The surface this nanobody covers lies mostly along the C-terminal tail of its target, a DUF167 family protein from Sulfurimonas sp. The tail is a loop that mixes lysines, hydrophobic residues and acidic side chains.

Target sequence: MRARDLAHLFYEWEGDVLVVNILGTPAAKRDVIGKVKGNQLKVSVKAQPQNGKATDYMVVFLAKELGVSTSAIEVVYGRESIHKQLRIKAPKKLPDNIEFE

Starting nanobody: QVQLQESGGGLVQAGGSLRLSCAGSGRISSLRSVAWFRQAPGKEREFVSSIRISDGSTVYRDSVKGRFTIARDNAANAVYLQMNSLKPEDTAVYYCAARGAFNRKVYWGQGTQVTVSS

Backbone model:
Amino acid sequence: MRARDLAHLFYEWEGDVLVVNILGTPAAKRDVIGKVKGNQLKVSVKAQPQNGKATDYMVVFLAKELGVSTSAIEVVYGRESIHKQLRIKAPKKLPDNIEFE
Amino acid sequence: QVQLQESGGGLVQAGGSLRLSCAGSGRISSLRSVAWFRQAPGKEREFVSSIRISDGSTVYRDSVKGRFTIARDNAANAVYLQMNSLKPEDTAVYYCAARGAFNRKVYWGQGTQVTVSS
């Protein structure tokens, strides 16, 4: 029996759309895509957590990291929560912990 | 910028075989992984198979396991998808995609048509 395939605990693909669960850390010292925690990818941003501003900032940051425009990113839920789900259409770059499958 | 080109598509009867090839403008050794996707008319593009270049490990969509084989062809500087026991449901445009070994870029091919007649 082959070793188990990687379990997609924090993301999945719906066609060319990447669906990812995010654990956000606002007011961080750095903008960074961090490690996986459970079923969520940790993402830190410098922006303060007020009125969805940290989420808007995170979308801009992730757009750059994933090689898409901000219009390609939809916040499915969690605009005002640290627990978020995003949909990213046709990313042109991927973090090391996300694979094609 | 790496440009990928698929070849080997065509028309085949059910139960037949085809071999798709994915070649790029650069060396396959500079890639992290290569994958095949497919898209049937009116459906979303779906993952078929992938190979990690560094260690040769492979992943297959359940519906193609045992029928399809992805492998690297060093002599041809390409990755191929051997498709055996083809079914009408395998009819689609097949795309290869690649991920760079030392950057986060994803490269897509233009697609090759595979048509399986009953």

Every structure and binding outcome described here is computed, not measured. Residues are numbered sequentially along each chain, without an antibody numbering scheme.

At the start, the binder's CDR3 runs alongside target K92 to L94, its CDR1 reaches target D96 and E99, and its CDR2 meets target E101. Binder A35, F37, F47, A97, R99 and V106 surround target F100.

## Trial 1: V106->P

The computed result for V106->P is weaker binding. Binder V106, in CDR3, forms a backbone hydrogen bond with target K92 and rests against target K92, K93, L94 and F100. Proline has no amide hydrogen and restricts the backbone, which probably disturbs this pairing. The variant has no reliable pose, so its contacts are unknown.

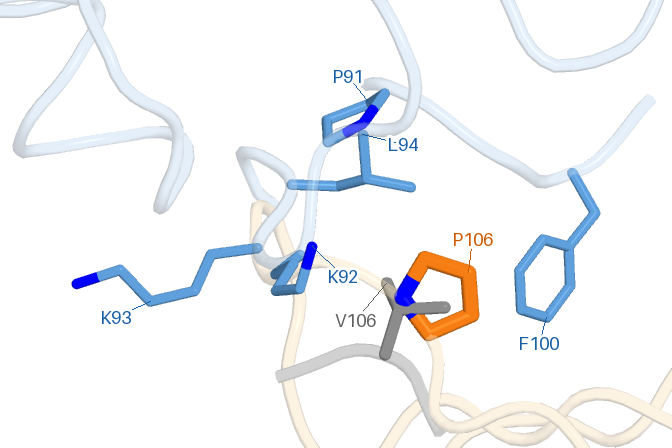
V106->P overlaid on the earlier pose near target K92, L94 and F100, with the old side chain gray, the new one orange and target residues blue. Only one of the repeated predictions is pictured each time, with dashes for its possible hydrogen bonds; the text goes by what most predictions agree on, which may be fewer bonds.

## Trial 2: R32->F

In the modelled complex, the R32->F variant binds less favorably than the starting design. Binder R32, in CDR1, forms salt bridges with target D96 and E99 and a hydrogen bond to the D96 backbone. A phenyl ring can supply neither, a likely reason that no dependable pose emerges.

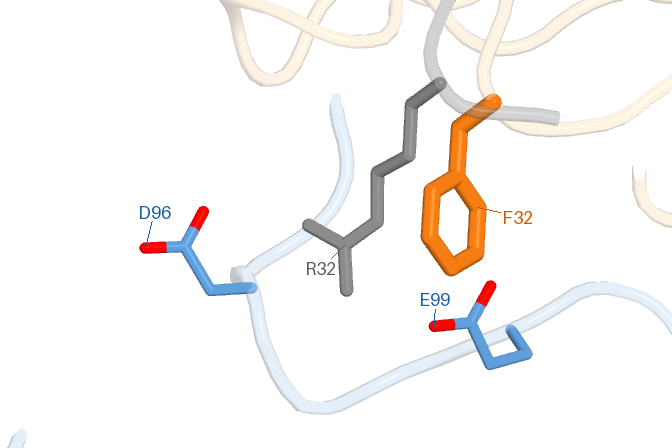
R32->F beside target D96 and E99.

## Trial 3: A35->L, R99->F, K105->D

Under A35->L, R99->F and K105->D, predicted binding is worse. Binder A35 touches target F100, binder R99 hydrogen-bonds to the tail's backbone and pairs with target D96, and binder K105 leans on target K93. The changes add bulk near F100 and remove two positive charges. The variant's placement is uncertain, and no single change can be blamed.

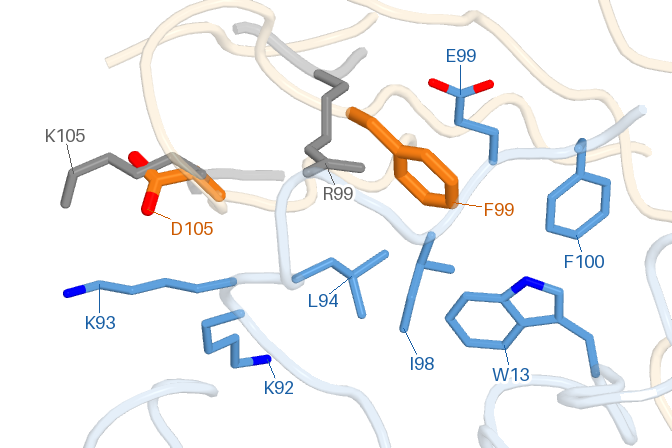
R99->F and K105->D near target K93, L94 and F100.

## Trial 4: R99->L

With R99->L, predicted recognition of the target is better, and this variant becomes the best design so far. Binder R99, in CDR3, packs against target L94 and F100, forms a salt bridge with D96 and hydrogen-bonds to the backbone of L94, P95 and I98. Leucine keeps only the packing.

Binder R104 now takes over the hydrogen bonds to those same three backbone positions, while binder R32 loses its hold on target D96. A plausible reading is that leucine suits the two hydrophobic neighbors, and that the polar bonds are affordable to lose because another arginine replaces them.

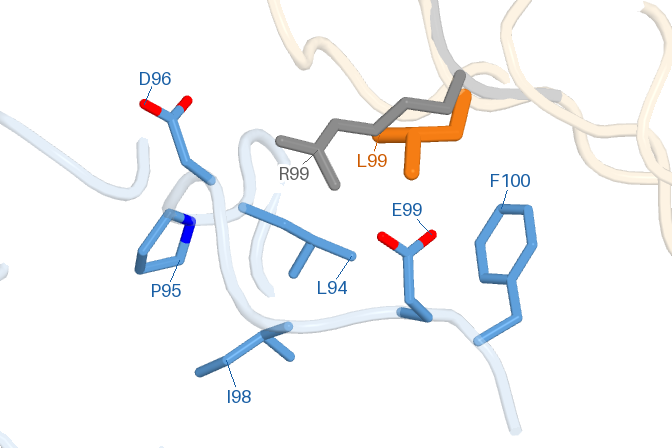
R99->L among target L94, P95, D96, I98 and F100.

## Trial 5: V59->Y, A97->R, R104->E

Calculation gives much weaker binding for V59->Y, A97->R and R104->E together. Binder V59, in CDR2, touches target E101, and binder A97 touches target F100. Binder R104 now has a salt bridge with target E99 alongside its backbone bonds. Glutamate there could repel the acidic tail, and arginine at 97 could crowd F100, but the variant gives no clear pose and the effects cannot be separated.

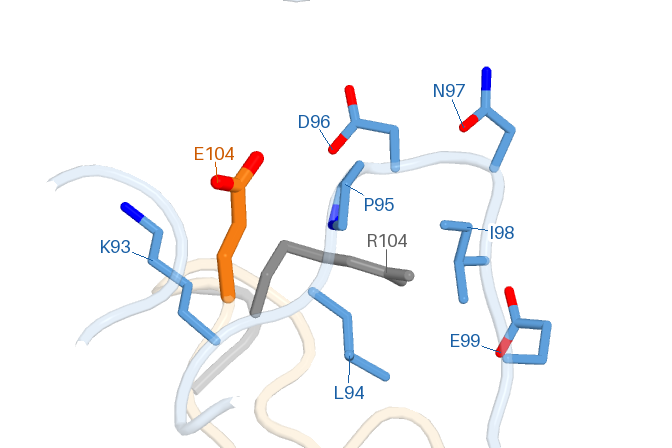
R104->E overlaid on the earlier pose near target L94, P95, D96, I98 and E99.

## Trial 6: N103->A

The N103->A variant is modelled as binding far less favorably than the best design so far, with no trustworthy pose. Binder N103, in CDR3, only grazes target K93, so its contacts do not explain the loss. It may help shape the loop that presents binder R104.

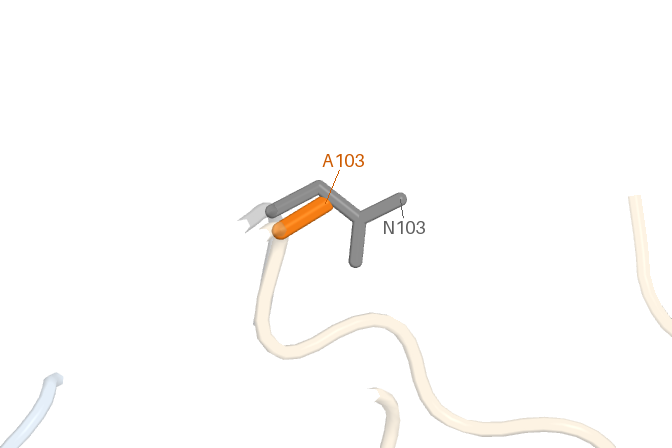
N103->A, with no target residue close enough to be drawn.

## Trial 7: R32->Y

Under R32->Y, binding is expected to be much worse. In the best design so far, binder R32 lies against target E99 and forms a salt bridge with it. Tyrosine can donate a hydrogen bond but has no positive charge, and the complex is left unresolved. Together with the phenylalanine result, this suggests that an aromatic ring is a poor substitute beside these acids.

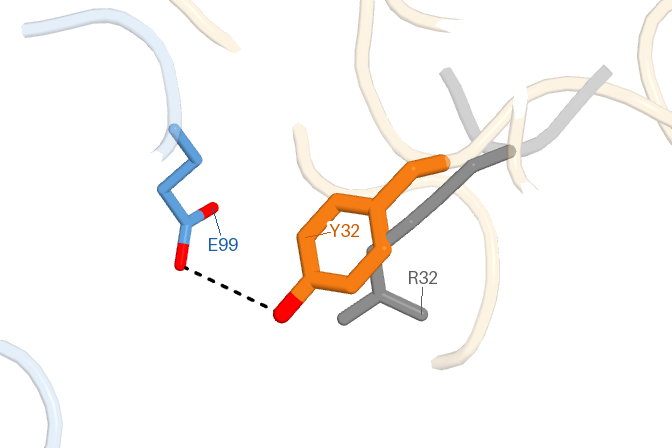
R32->Y beside target E99.

## Trial 8: V106->P

With V106->P, now in the design carrying L99, computed recognition of the target is far poorer. Binder V106 still pairs with the backbone of target K92 and packs against K92, L94 and F100. Proline again yields no convincing pose, consistent with a need for ordinary backbone pairing here in both backgrounds.

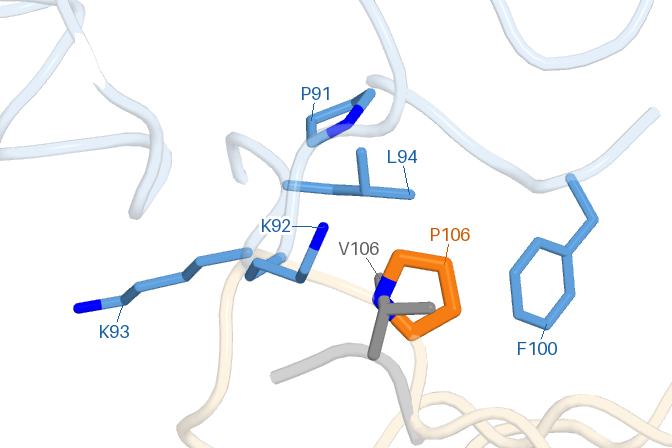
V106->P overlaid on the earlier pose near target K92, L94 and F100.

## Trial 9: R104->V

The prediction for R104->V is much weaker binding. The side chain of binder R104 touches target K93 and D96, hydrogen-bonds to the backbone of L94, P95 and I98, and pairs with E99. Valine could in principle retain the main-chain bond to L94, but it is too short and nonpolar for the other polar links. Their loss probably explains why no firm pose is found.

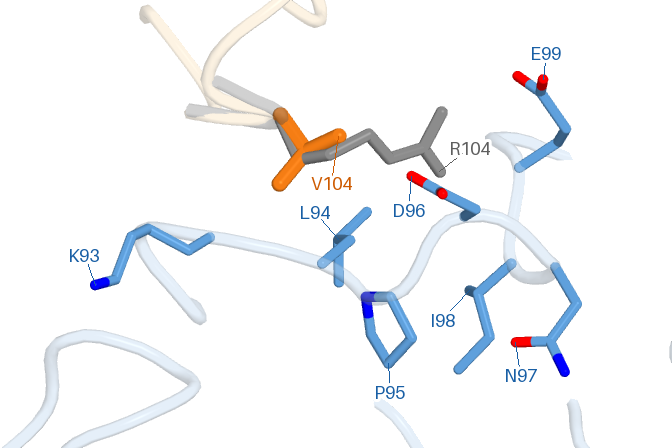
R104->V near target L94, P95, D96, I98 and E99.

## Trial 10: L99->R, R104->F, K105->Y

In the model, the variant with L99->R, R104->F and K105->Y binds far less favorably than the best design so far. It gives up binder L99's hydrophobic side chain and R104's polar network, while binder K105 only brushes target K92 and K93. Restoring arginine at 99 does not compensate in this combination. With the pose in doubt, each change's share is unknown.

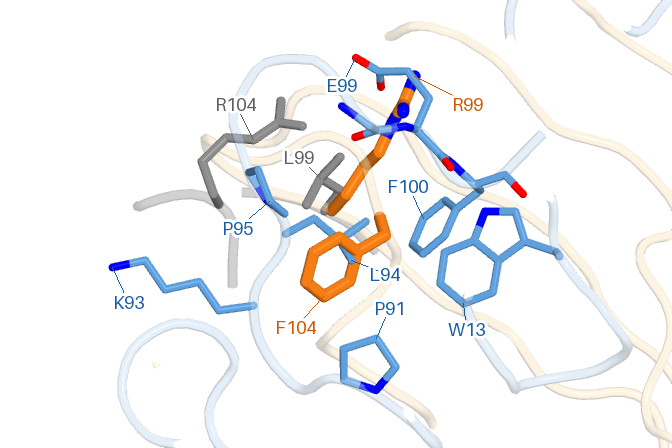
R104->F and L99->R overlaid on the earlier pose near target L94, I98, E99 and F100.

## Trial 11: L99->Y

Under L99->Y, modelled binding is much worse, and no stable placement is predicted. Binder L99 sits against target L94 and F100. Both leucine and the flexible arginine are accommodated here, so the difficulty may be the shape of tyrosine's broad, rigid ring.

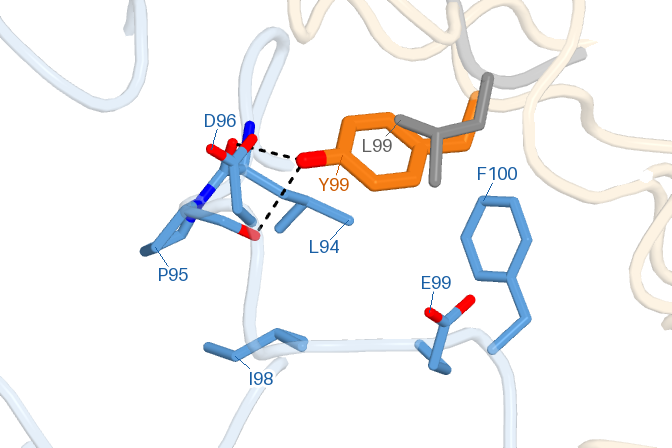
L99->Y near target L94, I98 and F100.

## Trial 12: A97->F, N103->Q, R104->W

With A97->F, N103->Q and R104->W, recognition of the target is predicted to be poorer. A large ring replaces binder A97 next to target F100, the lightly contacting binder N103 is lengthened, and binder R104 loses the charge that pairs with target E99. Crowding and lost polar bonds are both plausible causes, but the new contacts cannot be read reliably.

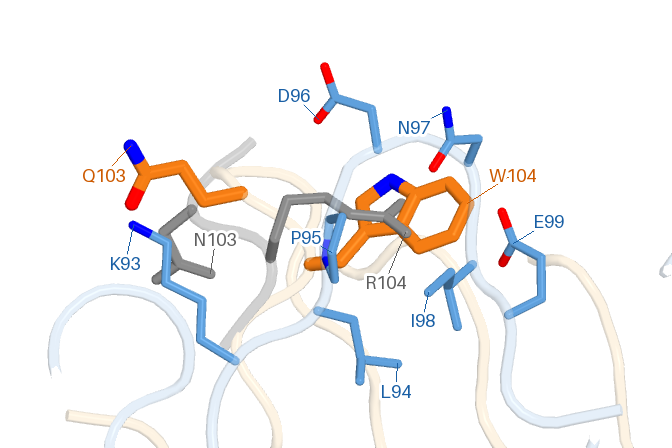
R104->W and N103->Q overlaid on the earlier pose near target K93, L94, D96 and E99.

## Trial 13: R32->P, A35->P, N103->H

Much weaker binding is computed for R32->P, A35->P and N103->H. Binder R32 supplies a salt bridge to target E99, binder A35 borders target F100, and binder N103 skims target K93. Two prolines could distort CDR1 as well as removing that charge pair. No credible pose results, and the three changes remain entangled.

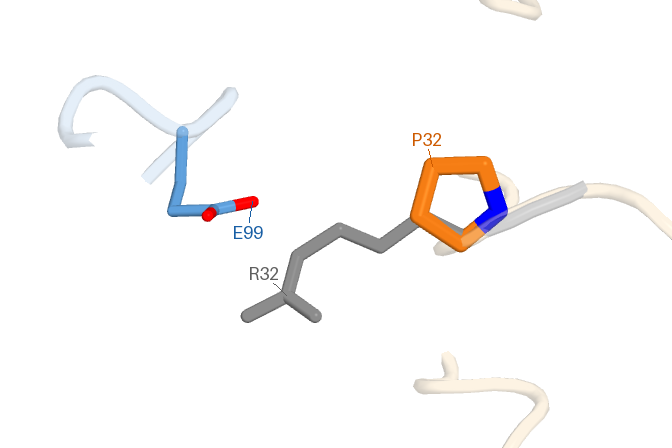
R32->P overlaid on the earlier pose beside target E99.

## Trial 14: V106->Y

In the predicted complex, the V106->Y variant binds far less favorably than the best design so far. Unlike proline, tyrosine keeps the amide hydrogen available for backbone pairing with target K92, yet its pose is also uncertain. The space binder V106 occupies against target L94 and F100 probably cannot take so large a ring.

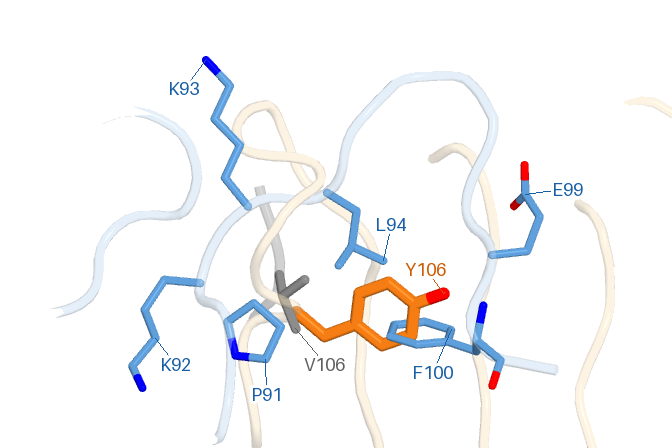
V106->Y overlaid on the earlier pose near target K92, L94 and F100.

## Trial 15: K105->S

Under K105->S, predicted binding is better, and the change joins L99 in the best design so far. Lysine and serine at this CDR3 position both make only glancing contact with target K92 and K93, so local contacts do not explain the gain.

Elsewhere, binder R32 gains hydrogen bonds to the backbone of target P95 and D96 and packs against D96. Binder R104 gives up its K93 packing and its side-chain bonds to the backbone of target L94 and P95. The benefit may come from this redistribution between the arginines.

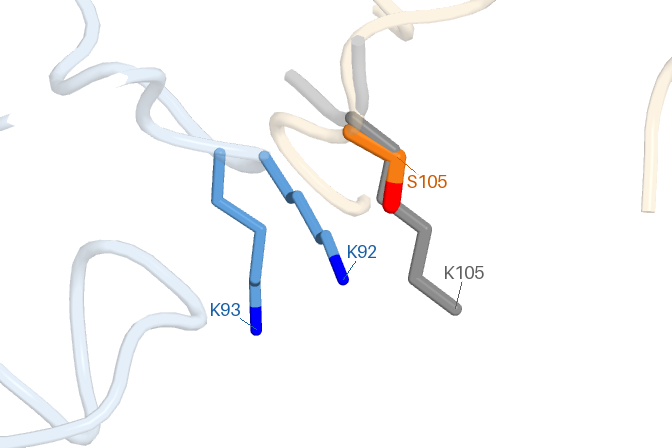
K105->S beside target K92 and K93.

## Trial 16: F102->L, N103->D, V106->I

With F102->L, N103->D and V106->I, computed recognition of the target is better, and all three CDR3 changes are carried forward. Binder position 102 has no lasting target contact before or after. Binder D103, like the asparagine, only grazes target K93, although its negative charge may suit that lysine. Binder I106 keeps the backbone bond to target K92 and the packing against K92, L94 and F100, but no longer packs against K93.

Binder R32 also regains its salt bridge with target D96, and binder S33 now touches target F100. Isoleucine may fill the hydrophobic space better than valine, but none of the changes is tested alone.

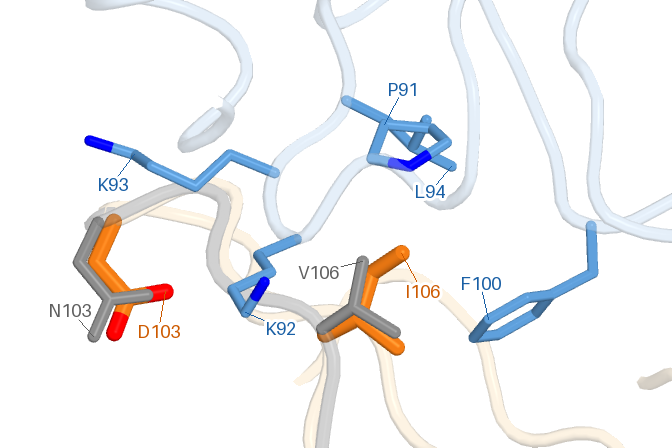
V106->I and N103->D near target K92, K93, L94 and F100.

## Trial 17: R32->Y, R52->K, S105->Y

For R32->Y, R52->K and S105->Y, the calculation gives much weaker binding and no well-defined pose. Binder R32 now bonds to the backbone of target P95, D96 and I98 and pairs with both D96 and E99. Binder R52, in CDR2, barely reaches target E99, and binder S105 is similarly peripheral. R32->Y is the leading suspect, since it is unfavorable alone in an earlier design, though the others may contribute.

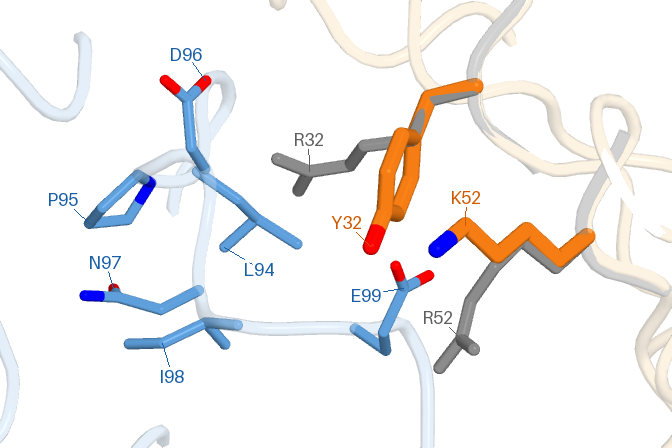
R32->Y and R52->K overlaid on the earlier pose near target P95, D96, I98 and E99.

## Trial 18: S105->R

The S105->R variant is modelled as binding about as favorably as the best design so far, so serine stays. Arginine packs against target K93, which serine only brushes, but the added contact brings no clear benefit. Since a positive side chain is tolerated here, simple charge repulsion is a doubtful explanation for serine's earlier advantage over lysine.

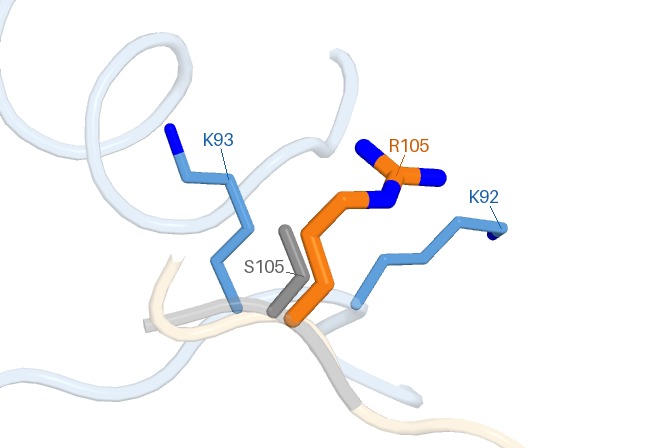
S105->R beside target K92 and K93.

## The resulting design

The best design overall comes from trial 16 and carries R99->L, F102->L, N103->D, K105->S and V106->I. It is predicted to bind far better than the start, with a confidently modelled interface.

Final nanobody: QVQLQESGGGLVQAGGSLRLSCAGSGRISSLRSVAWFRQAPGKEREFVSSIRISDGSTVYRDSVKGRFTIARDNAANAVYLQMNSLKPEDTAVYYCAALGALDRSIYWGQGTQVTVSS

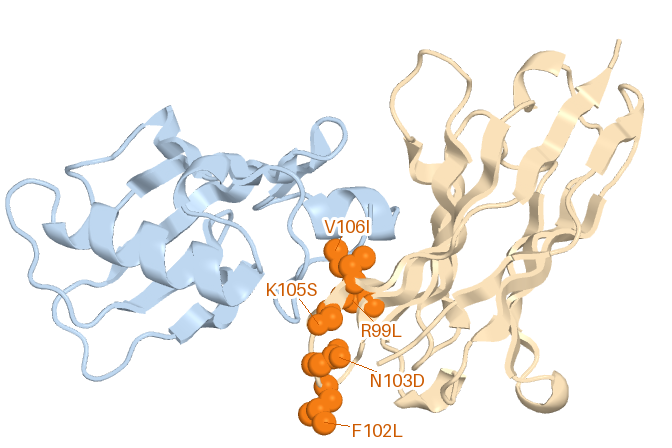
The whole final complex, with the target pale blue, the binder pale orange and side chains that differ from the start as orange spheres.

## What this target wants

The predictions favor a hydrophobic cradle for target F100, formed by binder S33, A35, F37, F47, A97, L99 and I106, with the last two also covering target L94. Medium aliphatic side chains suit positions 99 and 106. Positions 35 and 97 are probably best left small, although larger residues appear there only in combinations.

They also favor arginine at binder positions 32 and 104, where it can meet target D96 and E99 and the tail's exposed backbone. Main-chain hydrogen bonds from binder 104 to target L94 and from binder 106 to target K92 hold CDR3 alongside the tail. At the edges, binder S33 hydrogen-bonds to target E99, binder S50 does so to target E101, and binder D62 pairs with target R2.

The changes to avoid, by these predictions, are proline at binder 106, tyrosine at 99 or 106, and loss of either arginine at 32 or 104. Lightly contacting positions also deserve care: serine and arginine perform alike at 105, whereas alanine at 103 carries a large predicted cost.